User: The target is a MarR family protein from Planctomycetota.

Target sequence: MSTTNKQPQLIRAFLDSIVTTFQRMRNVGEQLHEDTGISPAMRLIMRVIHEMGPMTVPQIAREKPVSRQVIQKQVKSLIDKGYIEQKANPAHNTSQLLDLTDFGRSELSAMNKRESDIFENIDLVVTEEELMKTIEVIQKVEQHLGSRDWKEFVNQIGAANSQSQNT

Starting nanobody, numbered sequentially: EVQLVESGGGLVQAGGSLRLSCAASGFTLDGNIPTWYRQAPGKEREWVAAIINPTKLSYADSVKGRFTISRDNSKNTVYLQMNSLKPEDTAVYYCNVLKLGDGFSARMYWGQGTQVTVSS

Computed backbone of the complex, before any changes:
């Protein structure tokens, strides 16, 4: 992969803006749902199960760009709090299916409603065209950062650094 | 597998009309956000029209009053009716769908494009 006349300062500013936006939205969610004990990461697991049906940990890991170990820790916390439960997996006797409890479904619904009330009353001072373009750009970058070409590029830089240190 | 297939492009005289179609497969178009884009030679791709929700249609200023976006959920197809065509409307027209509610994040899918050429 080659770079073309890109300004590193602009790339860094773009990535920093994404991080700051995420942090501000995470803080809103934490304030809005403070009494649930559910972090944004835990809620995302609940949403995936709700929308896609019962899932194994490996299946959830394919949907999140975080380690399987982190997902297992979040799942354990959700089970301990009574939001999700383990079920037998008829397709695979060594993997448990994770599903929402009735309490988990009720709490997820309440959280979604509170967030919908905010989105229905918010004015972001941007046009729909600007939102669509922003989504497109972010998803292009996300897809690139998850690609084999990017992984190989990063690995080549790591290998070159290791060879310099050994020489 | 999500696929979007455009059709209906071609050569037309200025002042004429064309109707583009985009057939979606692998998902239900209802509940998602279809958008038409276009890209003229040597230019960046530009947004043309979108169905934001069942009651909200949005258009670029350059096409307002001339183009109409619509959909037929029974055929899982989105349309762009283009009237009063001008030579500056010449472009490859792309169908796009922002697929919502897939568990994590919205995803954009693109068709292959269909050529529209407006001769003066």

Expert: Every structure and effect described here is a computed prediction, likely but unverified by measurement.

User: If you tried Phe104Gln with Met108Leu in the binder, what outcome would you anticipate?

Expert: A large predicted decline, so the starting design remains the reference, our running best. In the binder's CDR3 loop, Phe104 rests against target Leu44, Val48, Glu63 and Lys64. Binder Met108 lies against target Met132, Ile135 and Glu136, and its backbone hydrogen-bonds to Gln139. The variant has no reliable placement. Polar glutamine may suit its greasy surroundings poorly, but either change could be responsible.

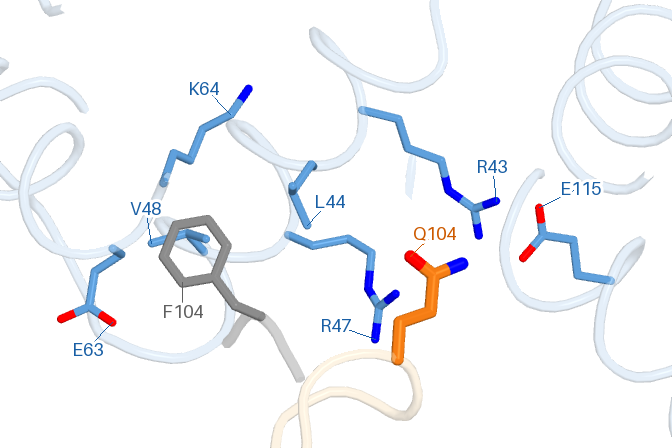
Phe104Gln laid onto the earlier design's pose near target Leu44, Val48, Glu63 and Lys64, with the old side chain gray, the new orange and target residues blue. Dashes in these pictures mark polar contacts in a single prediction; the discussion ignores those that don't recur across predictions.

User: Sort Leu98Lys into one of three bins: stronger binder, weaker binder, or no change.

Expert: Much weaker, as modelled. Binder Leu98, in CDR3, nestles against target Met132 and Ile135. Lysine leaves the binding arrangement uncertain, probably because it brings a charge to a hydrophobic patch.

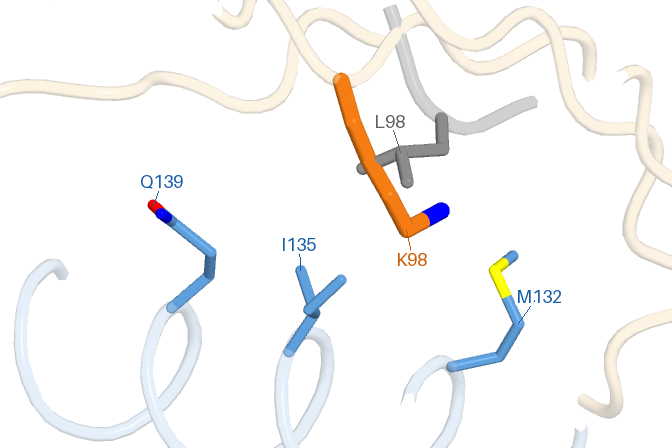
Leu98Lys beside target Met132, Ile135 and Gln139.

User: In what direction, if any, would Arg107Ala move binding?

Expert: Downward, by prediction. The binder's CDR3 Arg107 forms a salt bridge with target Glu142. Alanine has neither the reach nor the charge for that, which may explain why no dependable complex emerges.

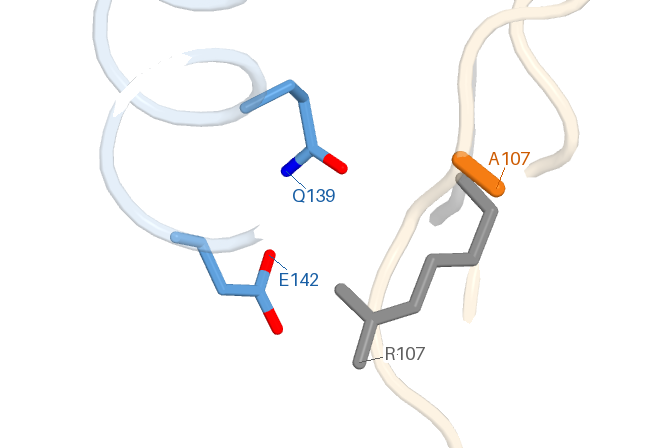
Arg107Ala with target Gln139 and Glu142.

User: Does Arg107Asn cost us anything in binding?

Expert: Yes, binding is expected to fall, and the placement is again unclear. Asparagine is polar but short and uncharged, so polarity alone apparently cannot replace the bridge to target Glu142.

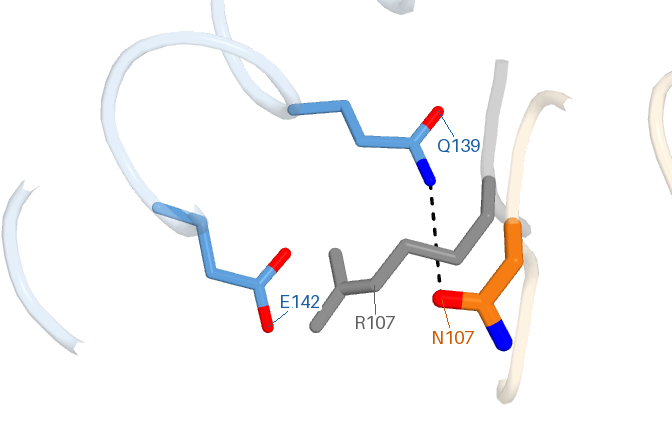
Arg107Asn with target Gln139 and Glu142.

User: Is Gly101Arg a neutral change?

Expert: No, it is predicted to be beneficial, and this design becomes the reference. Binder Gly101 in CDR3 only grazes target Glu51, whereas arginine lies along that glutamate and forms a salt bridge with it. The gain seems to outweigh repulsion from the target's nearby Arg47.

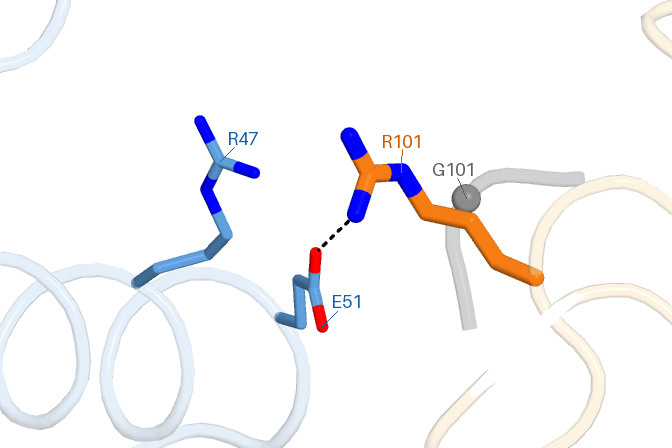
Gly101Arg near target Arg47 and Glu51.

User: Should Phe104Leu be considered a gain-of-binding variant?

Expert: No, predicted binding is about the same, so the reference keeps phenylalanine. Here binder Phe104 leans on target Glu63 and Lys64. Leucine contacts Leu44, Arg47, Val48 and Lys64 and makes a backbone hydrogen bond to Arg47, while binder Arg101 loses its close fit against target Glu51. The aromatic ring looks dispensable when another hydrophobic group replaces it.

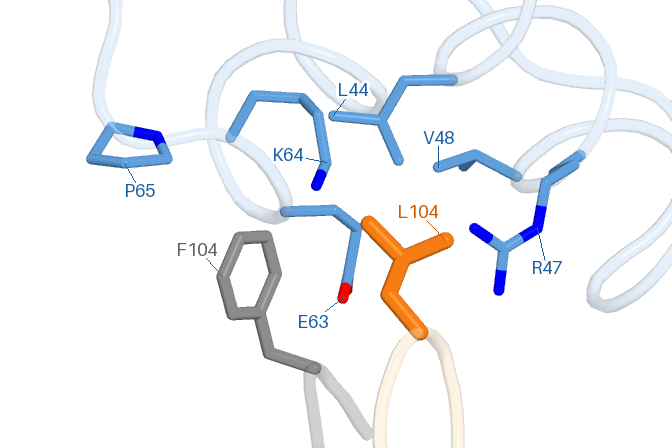
Phe104Leu among target Leu44, Arg47, Val48, Glu63 and Lys64.

User: What would you anticipate from Asn96Phe?

Expert: A steep decline in computed binding. Binder Asn96, at the base of CDR3, just brushes target Met132, and the variant cannot be placed with confidence. So slight a contact explains little, though the bulky ring may crowd the loop's base.

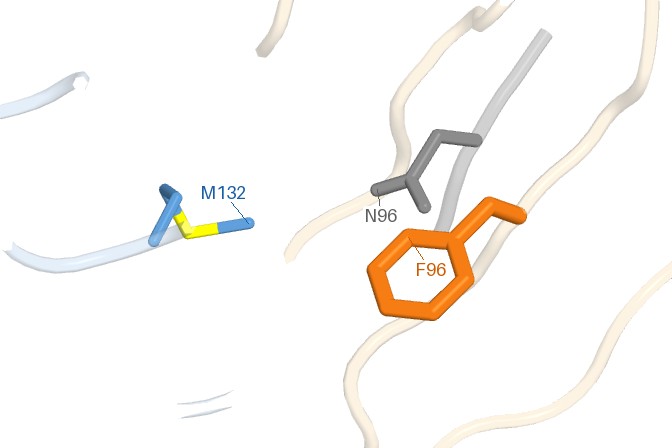
Asn96Phe beside target Met132.

User: Which bin does Asn53Ser fall into: stronger, weaker or no change?

Expert: Essentially no predicted change, and the reference stands. Neither asparagine nor serine at this binder CDR2 position keeps a steady contact with the target.

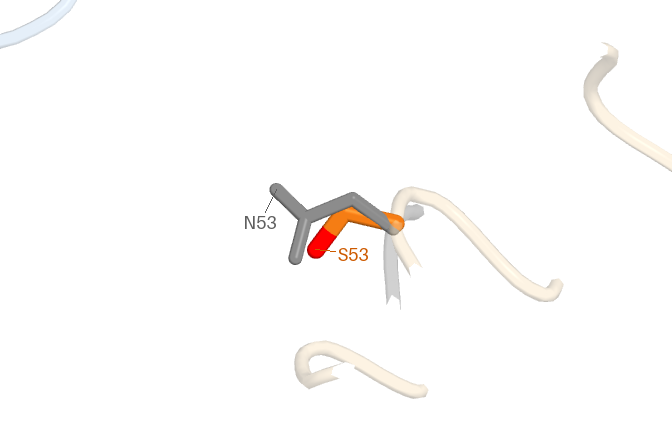
Asn53Ser, with no target residue close enough to draw.

User: Which way, if any, would Ile52Val with Ser58Gly move binding?

Expert: Downward, in the prediction, with no trustworthy arrangement. In the binder's CDR2, Ile52 sits against target Glu128 and Ser58 skims it. Both changes trim side chains there, and glycine may loosen the backbone, but their effects cannot be separated.

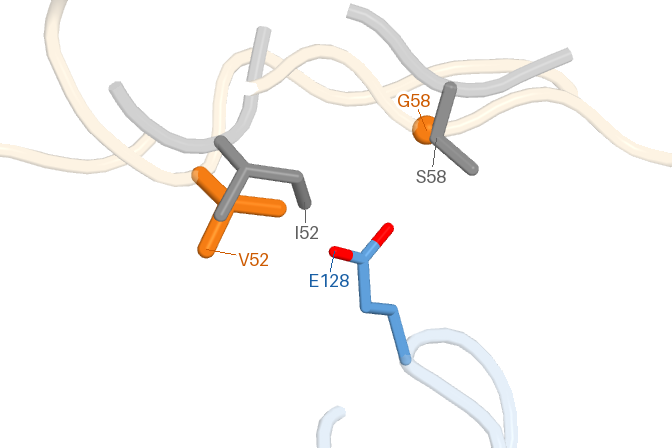
Ile52Val and Ser58Gly around target Glu128.

User: Is there a binding cost to Leu98Phe?

Expert: Yes, a large predicted loss, with the binder's placement unresolved. Phenylalanine is hydrophobic like leucine, so the patch at target Met132 and Ile135 probably selects for size and shape as well as greasiness.

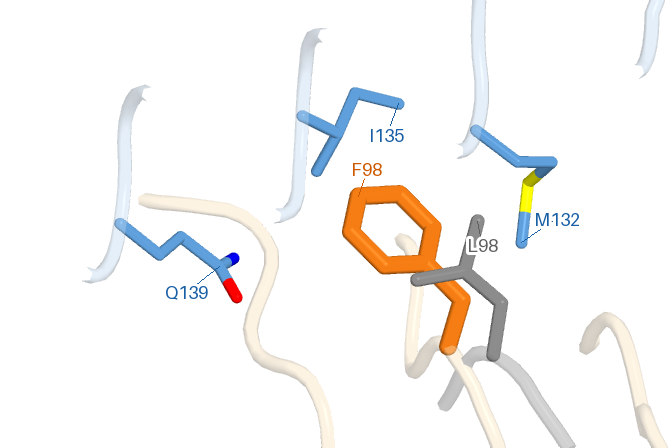
Leu98Phe beside target Met132, Ile135 and Gln139.

User: Is Thr35Val with Ser105Asn neutral as far as binding goes?

Expert: No, the pair is modelled as beneficial and joins Arg101 in the reference. In the binder's CDR3, Ser105 has no lasting target contact, while asparagine hydrogen-bonds to target Glu142. In CDR1, Val35 grazes target Met132 just as threonine does, and binder framework Trp47 now settles against that methionine. Either the hydrogen bond or the tighter fit could account for the gain.

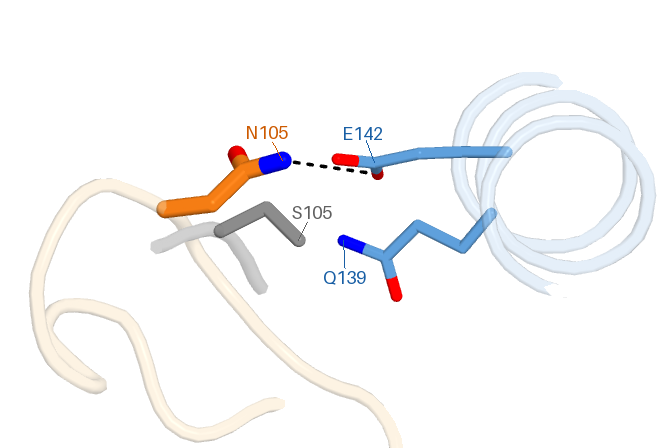
Ser105Asn near target Gln139 and Glu142.

User: Would Arg101Gly with Asn105Ser count as a gain-of-binding variant?

Expert: No, it is expected to lose a great deal of binding and has no clear placement. These reversions remove the side chains that pair with target Glu51 and Glu142. Only Val35 now differs from the starting binder, so it apparently cannot sustain the gains alone.

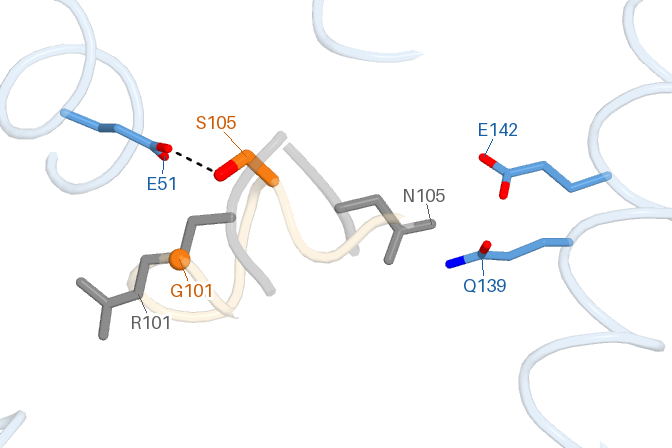
Arg101Gly and Asn105Ser with target Glu51, Gln139 and Glu142.

User: If you tried Phe104Asn with Arg107His, what would you expect?

Expert: A predicted decline. Binder Phe104 spans target Leu44, Val48, Glu63 and Lys64, but asparagine keeps only Val48. Binder Arg107 merely skims target Gln139 in this reference, and histidine lightly touches Gln139 and Gln143. Binder Met108 also loses its backbone hydrogen bond to target Gln139. Reduced hydrophobic coverage is a plausible cause, though neither change is isolated.

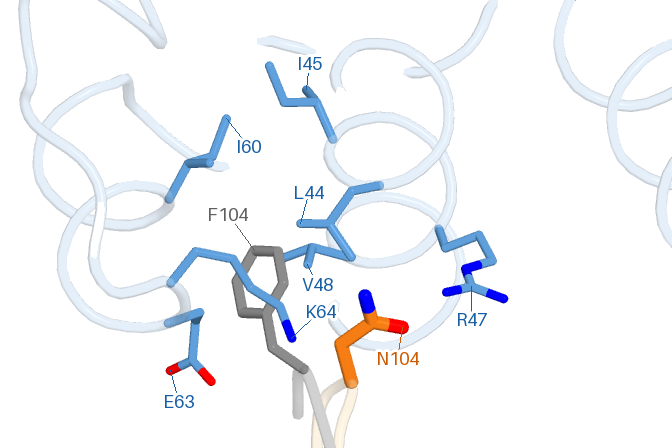
Phe104Asn among target Leu44, Val48, Glu63 and Lys64.

User: Sort Gly103Ala with Arg107Pro: stronger, weaker or no change?

Expert: Far weaker by prediction, with no settled complex. Binder Gly103 brushes target Val48 and Met52, and binder Arg107 brushes Gln139. Such light contacts hardly explain the drop. Replacing glycine and introducing proline both restrict the backbone, so either may distort CDR3.

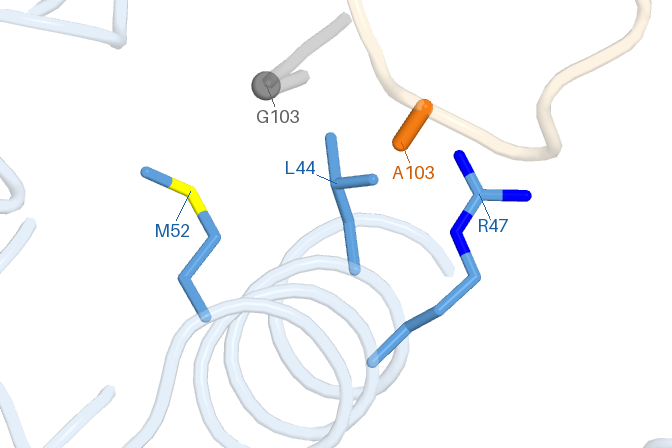
Gly103Ala laid onto the earlier design's pose, with target Leu44, Arg47 and Met52.

User: In what direction, if any, would Ile52Phe with Asn96Asp shift binding?

Expert: Sharply downward, as computed, and the arrangement becomes doubtful. A large ring replaces the binder isoleucine resting on target Glu128, and a negative charge replaces the asparagine beside target Met132. Crowding or an unwelcome charge could each be the cause.

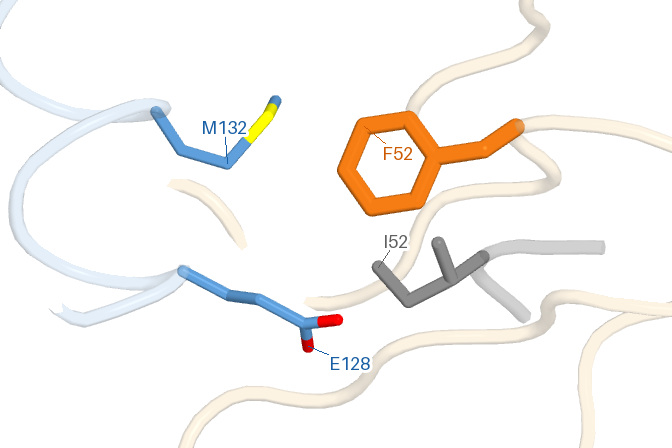
Ile52Phe near target Glu128 and Met132.

User: Do Leu100Phe and Phe104Leu together cost us any binding?

Expert: No, they gain predicted binding, and both enter the reference. In the binder's CDR3, Leu100 has no steady contact, while phenylalanine lightly touches target Glu51. Leu104 keeps target Val48 and Glu63, trading Leu44 and Lys64 for Met52. Binder Asp102 now lies against target Arg47 and forms a salt bridge with it. Binder Arg101 shifts its bridge from target Glu51 to Glu63, and binder Met108 loses its backbone hydrogen bond to target Gln139. Phe104Leu alone looks neutral in an earlier reference, so the gain may come from Phe100 or from the pair reseating the loop.

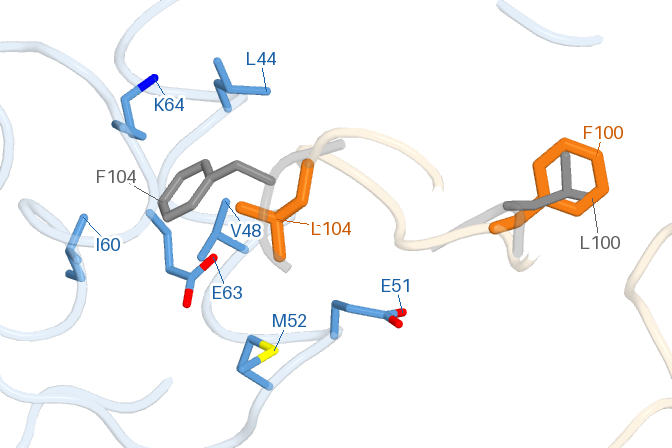
Phe104Leu and Leu100Phe with target Val48, Glu51, Met52 and Glu63.

User: Is Leu98Phe with Ala106Gln a neutral pair?

Expert: No, it is predicted to be strongly detrimental, with no credible placement. Binder Leu98 contacts target Met132 and Ile135, and the backbone of binder Ala106 hydrogen-bonds to target Gln139. Leu98Phe alone already gives a large modelled loss, so this says little about glutamine.

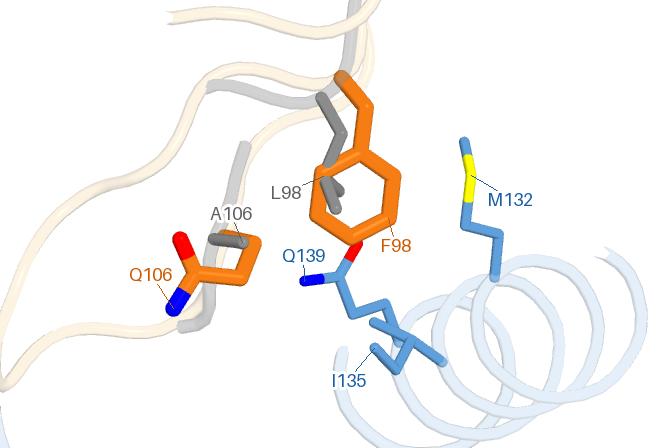
Leu98Phe and Ala106Gln with target Met132, Ile135 and Gln139.

User: Should Arg101His with Leu104Glu be considered a gain-of-binding variant?

Expert: No, it loses much of its predicted binding. Binder Arg101 lies along target Glu51 and bridges to Glu63, whereas histidine holds no steady contact. Leu104 covers target Val48, Met52 and Glu63, but glutamate only grazes Lys64. Binder Asp102 lets go of target Arg47, although binder Trp47 gains contact with target Glu128. Both changes plausibly clash with this greasy, acid-flanked site, one removing a positive charge and the other adding a negative one.

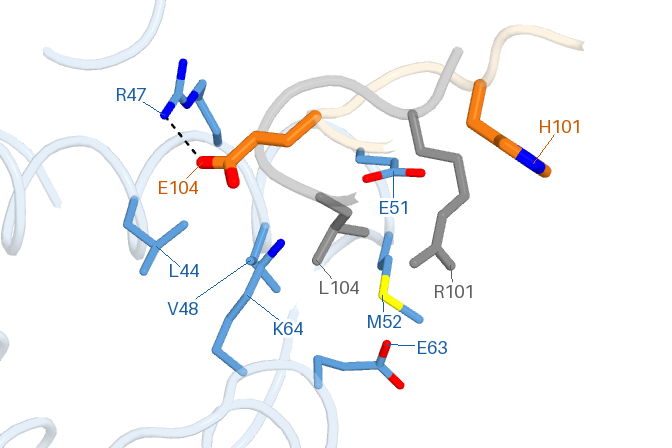
Leu104Glu and Arg101His with target Arg47, Val48, Glu51, Met52, Glu63 and Lys64.

User: Which design is best overall, and what does this target want?

Expert: The best carries Thr35Val, Leu100Phe, Gly101Arg, Phe104Leu and Ser105Asn. It is predicted to bind far better than the start, with moderate confidence in its interface.

Its sequence: EVQLVESGGGLVQAGGSLRLSCAASGFTLDGNIPVWYRQAPGKEREWVAAIINPTKLSYADSVKGRFTISRDNSKNTVYLQMNSLKPEDTAVYYCNVLKFRDGLNARMYWGQGTQVTVSS

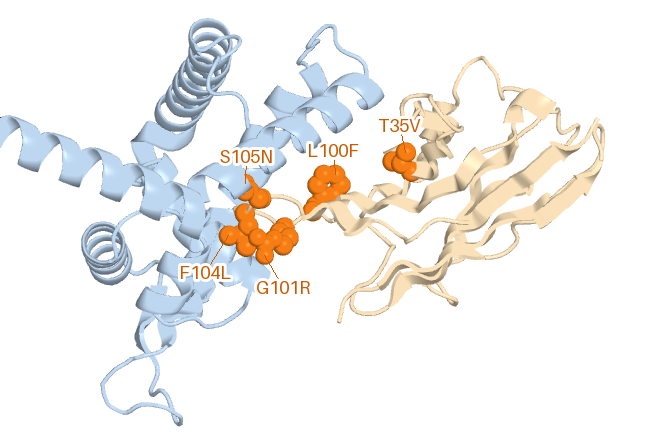
The whole final complex, with the target pale blue, the binder pale orange and side chains that differ from the start as orange spheres.

The predictions favor a CDR3 that covers hydrophobic patches on the target's helices and complements the charges around them. Around target Val48 and Met52, they favor a hydrophobic residue at binder position 104, with leucine accompanied by Phe100 in the best design. Beside it, the long, positive Arg101 serves target Glu51 and Glu63, and the acidic Asp102 meets target Arg47.

Around target Met132 and Ile135, they favor leucine at binder position 98, with Met108 and Trp47 also covering the methionine. Binder Asn105 hydrogen-bonds to target Glu142, and the Ala106 backbone to Gln139. Binder Ile52 and Lys56 meet target Glu128, and binder Arg45 pairs with target Glu136.

The predictions disfavor lysine or phenylalanine at binder position 98, phenylalanine at 96, and alanine or asparagine at 107. On evidence from paired changes only, they also argue against polar or acidic residues at 104, replacing Arg101, resizing Ile52 and stiffening the CDR3 backbone.